Designing a minibinder for an archaeal PIN domain protein

A proline in a loop just beyond a strand marks the binding site on this target, a PIN domain-containing protein from unclassified Euryarchaeota. The site also includes a histidine, several arginines and a stretch of nonpolar side chains.

Target sequence: MKVFLDANAVLKRYVAERGSDAMARVFLAADGGRVSLHYSLWTLGECLGVLDRLDRQGRLAPGGLARGRRALLGESARLVRLGVLLIGPLRARLVRRSWTLLLKHRLYQADAVQIATALHARADVLLTSDARVAVAAAAEGLRTLDPETQGSEVAKMLRE

Starting binder: SKEKEKLKKIFRKFTDEELEAVYHAAMDADFANDKDSKLGKKIFIVMHAANEVYIERVLKNLLK

The binder has 64 residues and three helices. Its second helix lies against that proline, Pro89, and the nearby Arg91, while its third runs past target residues Leu86, Val80 and Leu73. None of these binders has been made or assayed, so every structure and outcome is a prediction. Each mutant is compared with the parent, the best design up to that point.

1. What does tyrosine in place of His24 do in the binder's second helix? Prediction: The mutant ranks far better and becomes the parent. Histidine makes a hydrogen bond to target Arg91, whereas tyrosine bonds to the backbone of Pro89 and nestles against Pro89, Arg91 and His120. The larger ring probably fills this spot while carrying its hydroxyl within reach of the backbone. The binder also shifts, which may contribute. Its Lys4 bonds to the target's Arg81 backbone, its Glu20 meets Pro89 and its Tyr23 meets Leu86. In exchange, binder Met27 leaves Pro89, Phe31 leaves Arg97, and Asp28 loses its salt bridge to Arg91.

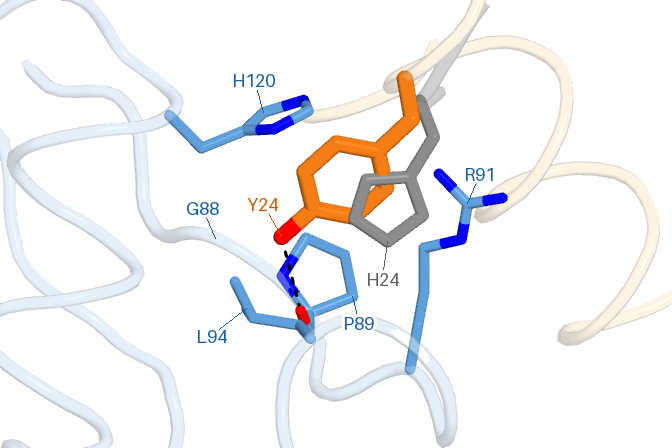
Tyrosine (orange) in place of His24 (gray), with the old binder laid onto the new pose and target Pro89, Arg91 and His120 in blue. Each close-up shows one of several predicted models, with close polar atoms joined by dashes; some don't hold up in repeat predictions, and the text doesn't count them.

2. How does the binder fare with aspartate in place of Tyr24? Prediction: It is expected to be a weaker binder, so tyrosine stays. Aspartate touches target Arg91 and forms a salt bridge with it, but gives up the backbone hydrogen bond and the contacts with Pro89 and His120. Elsewhere, binder Glu20 reaches Arg91 and binder Asp30 pairs with target Lys2. Charge pairing apparently cannot replace a well-fitted ring.

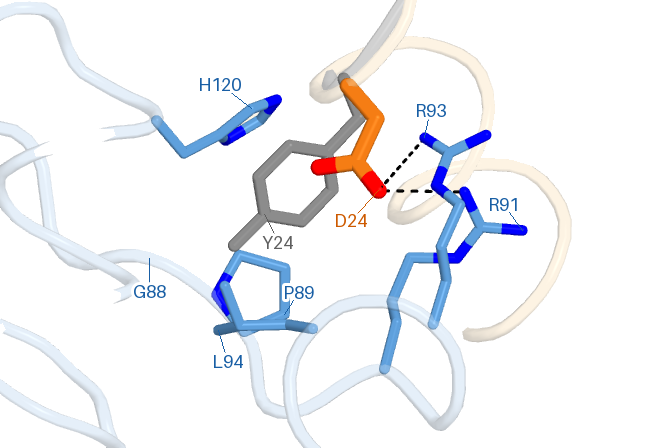
Aspartate in place of Tyr24, with target Pro89, Arg91 and His120.

3. What follows from tyrosine in place of Asp30, also in the second helix? Prediction: The ranking is about the same, and the parent is kept. Aspartate only grazes target Lys2, and tyrosine finds no lasting partner. New contacts from binder Tyr23 to target Gly88 and from binder Phe31 to target Ala121 bring no evident benefit.

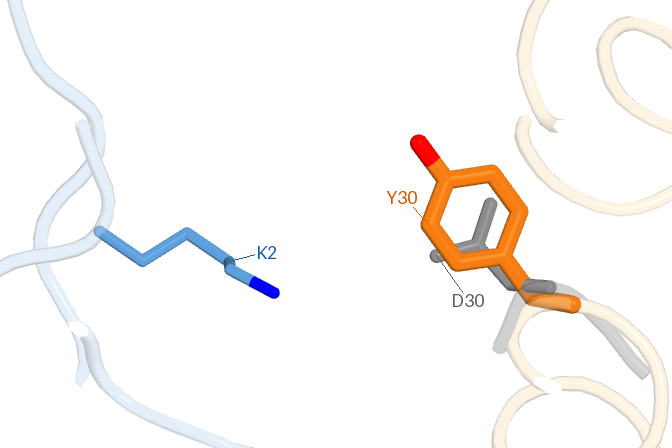
Tyrosine in place of Asp30, with target Lys2.

4. In the binder's third helix, what is the effect of arginine in place of Glu52? Prediction: This mutant ranks far worse and is dropped. Glutamate rests against target Val80 and Arg81. With arginine, the binder cannot be placed reliably on the target, so there are no new contacts to interpret. One plausible cause is that a negative charge suits the neighborhood of Arg81, while a long, positive side chain is repelled.

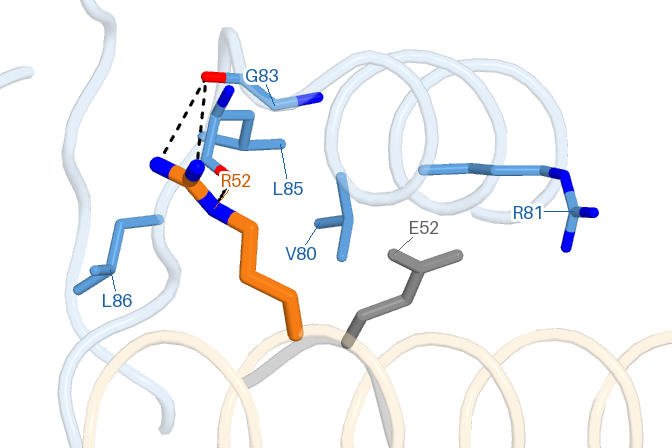
Arginine in place of Glu52, with target Val80, Arg81 and Gly83.

5. Does isoleucine in place of Leu63, in the binder's tail, matter? Prediction: The substitution is predicted to be harmless, but offers no gain and is not adopted. Both side chains touch target Leu73, suggesting that this nonpolar contact is indifferent to where the side chain branches.

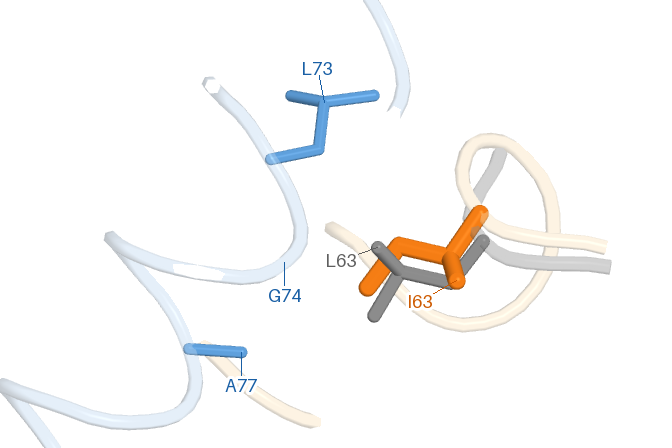
Isoleucine in place of Leu63, with target Leu73, Gly74 and Ala77.

6. What happens with glutamine in place of Glu20, in the second helix? Prediction: The mutant ranks about level with the parent, which stands. Glutamine keeps glutamate's contact with target Pro89 and also reaches Arg91. These two polar side chains are similar in size, so the negative charge seems to count for little here.

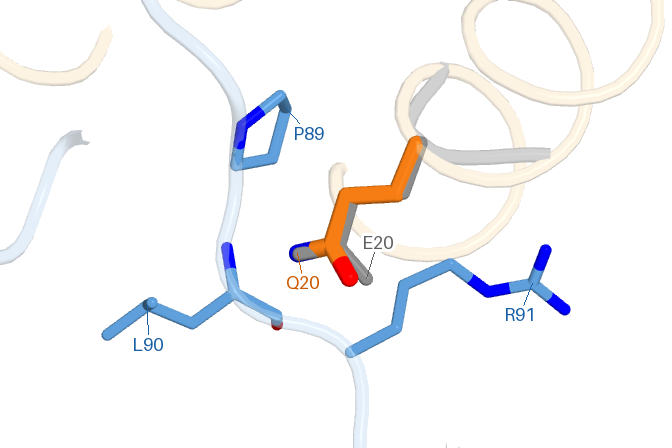
Glutamine in place of Glu20, with target Pro89, Leu90 and Arg91.

7. How does the same exchange play out in the third helix, with glutamine in place of Glu52? Prediction: A far weaker binder is expected, and glutamate is retained. Glutamine still touches target Val80 but loses Arg81, and the binder moves. Its Lys4, Glu20 and Tyr23 let go of target Arg81, Pro89 and Leu86, respectively. Meanwhile its Met27 meets Pro89, its Phe31 meets Arg91, and its Asp28 forms a salt bridge with Arg91. Since both neutral and positive replacements do badly, the negative charge near Arg81 probably helps hold the binder in position, although no salt bridge is modelled for Glu52.

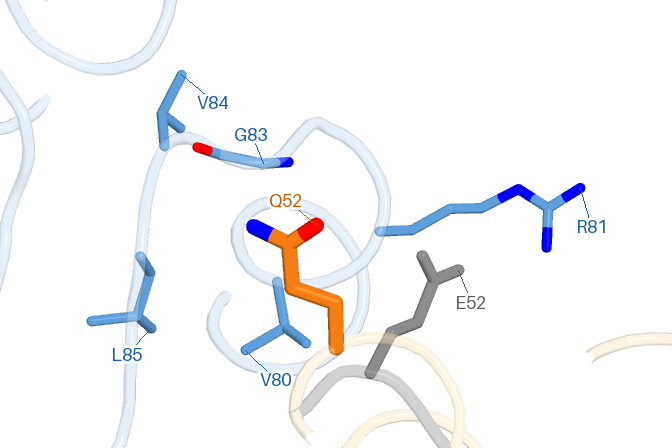
Glutamine in place of Glu52, with target Val80, Arg81 and Gly83.

8. What comes of alanine in place of Lys35, in a binder loop? Prediction: Shortening this side chain is predicted to be harmless, and the parent is unchanged. Neither residue holds a consistent contact with the target, which may explain the tolerance. A salt bridge appears between binder Asp30 and target Lys2 without improving the ranking.

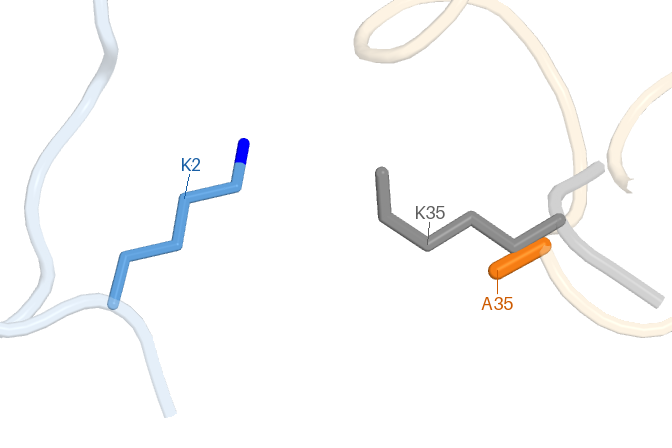
Alanine in place of Lys35, with target Lys2.

9. How does leucine in place of Asn51, in the third helix, affect the design? Prediction: It is predicted to be very harmful, so asparagine stays. Asparagine lies against target Leu86 and hydrogen-bonds to the backbone of Ile87, while the mutant yields no trustworthy bound arrangement. Leucine is similar in size but has no polar group in its side chain. It would likely cover part of the target strand's backbone without satisfying its need for a hydrogen bond.

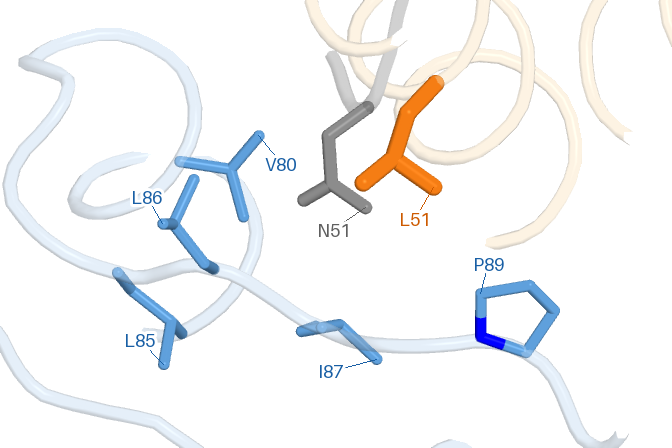
Leucine in place of Asn51, with target Leu85, Leu86 and Ile87.

10. What does histidine in place of Phe31 do in the second helix? Prediction: The mutant ranks better and takes over as parent. Phenylalanine leans on target Arg122. Histidine keeps that contact, adds Ala121 and hydrogen-bonds to the Ala121 backbone, while binder Val58 picks up target Leu41. A smaller ring with polar nitrogens may suit this spot, where a target helix ends and backbone groups are available.

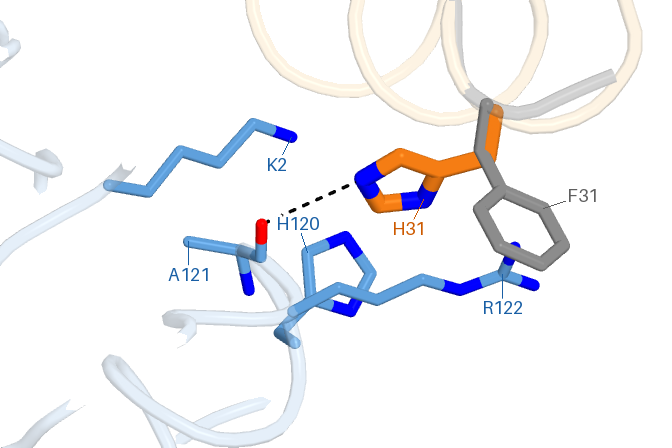
Histidine in place of Phe31, with target His120, Ala121 and Arg122.

11. What is the result of valine in place of Glu20? Prediction: This substitution is predicted to be helpful and is carried forward. Valine touches target Pro89, as glutamate does, and the contact between binder Val58 and target Leu41 disappears, so the contacts alone do not explain the gain. Given that glutamine makes no difference, a compact nonpolar side chain may simply match the proline ring better than a long polar one.

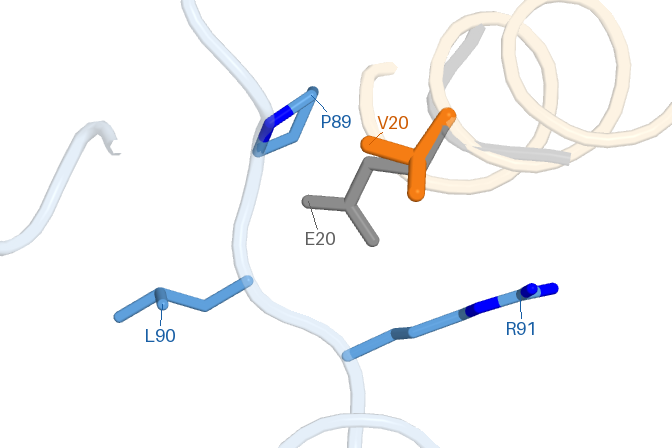
Valine in place of Glu20, with target Pro89, Leu90 and Arg91.

12. How does aspartate in place of His31 compare with the parent? Prediction: It ranks worse, and histidine remains. In this parent, histidine sits against target Ala121 and Arg122, though its backbone hydrogen bond is no longer evident. Aspartate keeps hold of neither, despite a charge that might attract the arginine. The reach and surface of a ring seem more useful here.

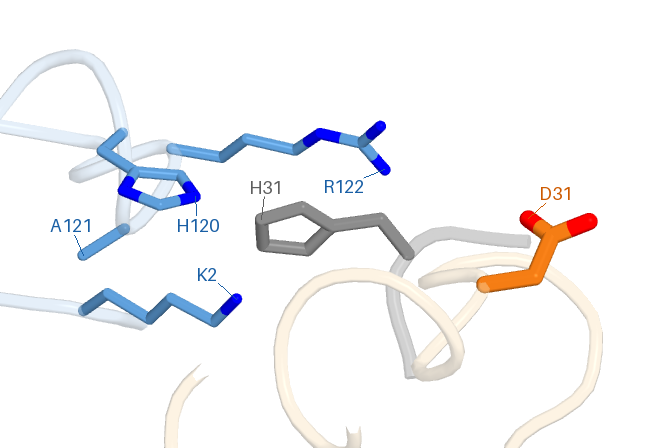
Aspartate in place of His31, with target His120, Ala121 and Arg122.

13. In the binder's first helix, what does arginine in place of Lys4 change? Prediction: Binding is expected to be about as strong, and lysine is kept. The hydrogen bond moves from the backbone of target Arg81 to that of Val80. Either long, positive donor appears able to serve.

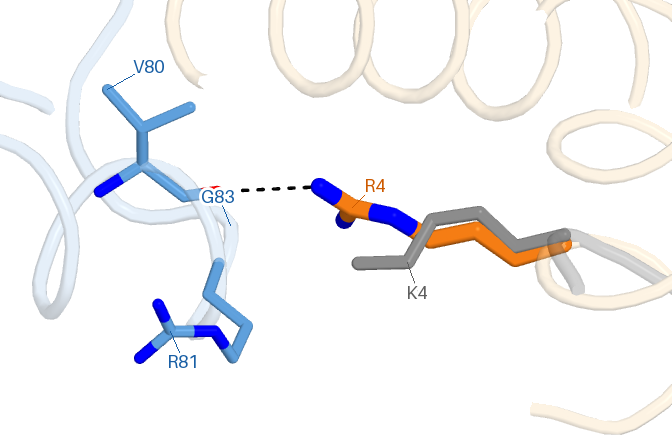
Arginine in place of Lys4, with target Val80, Arg81 and Gly83.

14. What about serine in place of Glu56, in the third helix? Prediction: The substitution is predicted to be harmless, leaving the parent as it is. Glu56 forms a salt bridge with target Arg81 in the starting design, but has no persistent target partner in the current parent. Serine has none either, so there is presumably little to lose.

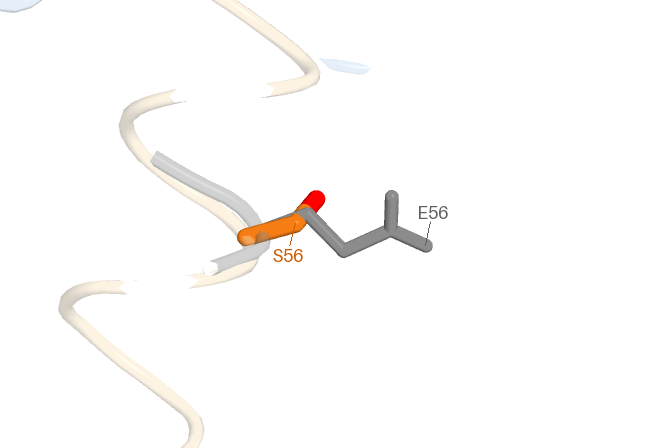
Serine in place of Glu56, with no target residue close enough to be drawn.

15. How does methionine in place of Leu59, further along that helix, fare? Prediction: The two designs rank about equally, so leucine stays. Leucine touches target Ala77, whereas methionine reaches Leu73, and binder Val58 regains target Leu41. One nonpolar contact seems to stand in for another.

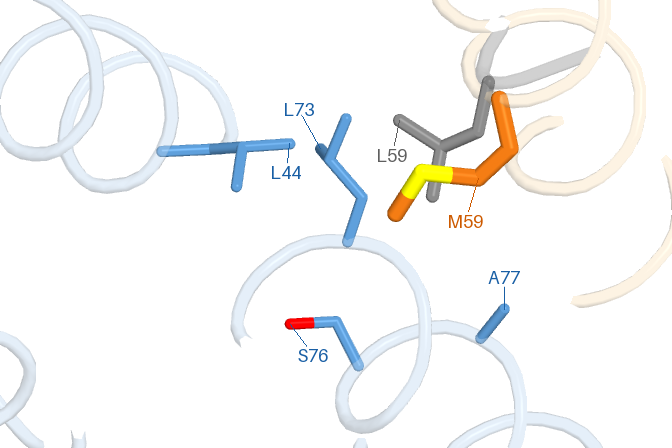
Methionine in place of Leu59, with target Leu44, Leu73 and Ala77.

16. What is the effect of valine in place of Ile55, also in the third helix? Prediction: The mutant is expected to bind about as well as the parent, which is retained. Valine is one carbon smaller yet still contacts target Val80 and Ile87, suggesting that either branched side chain covers this patch adequately.

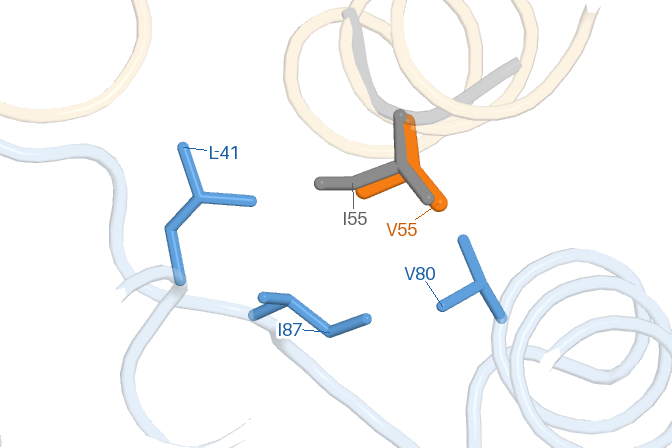
Valine in place of Ile55, with target Leu41, Val80 and Ile87.

The best design overall is mutant 11, which ranks far better than the start and has a confidently predicted interface. It carries valine in place of Glu20, tyrosine in place of His24 and histidine in place of Phe31.

Final binder: SKEKEKLKKIFRKFTDEELVAVYYAAMDADHANDKDSKLGKKIFIVMHAANEVYIERVLKNLLK

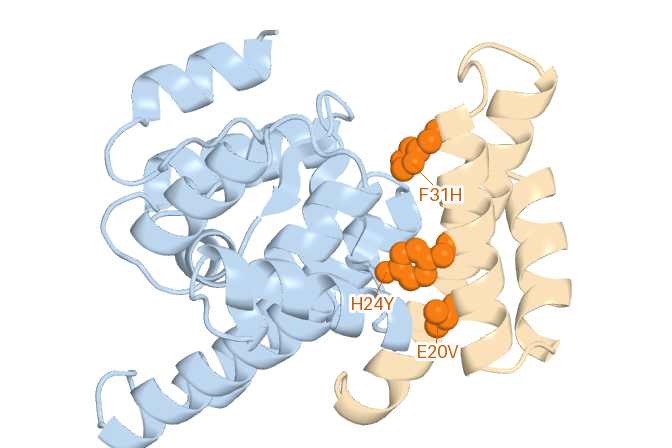
The final complex, with the target pale blue, the binder pale orange and the side chains that differ from the start as orange spheres.

Against this target, the predictions favor an interface built around binder positions 24, 51 and 52. Position 24 does best with tyrosine, whose ring fits among target Pro89, Arg91 and His120 and which bonds to the Pro89 backbone. Position 51 favors asparagine, bonded to the backbone of target Ile87, and position 52 favors glutamate beside target Val80 and Arg81. Further gains come from a small nonpolar residue at binder position 20, against Pro89, and histidine at position 31, against Ala121 and Arg122.

Binder positions 55, 59 and 63 cover the target's nonpolar surface and accept the similar nonpolar replacements tried, while position 4 takes lysine or arginine. Positions 30, 35 and 56 have little contact and tolerate their substitutions. The predictions argue against removing the negative charge at position 52, putting leucine at 51, or trading the rings at 24 and 31 for aspartate, even with target arginines close by.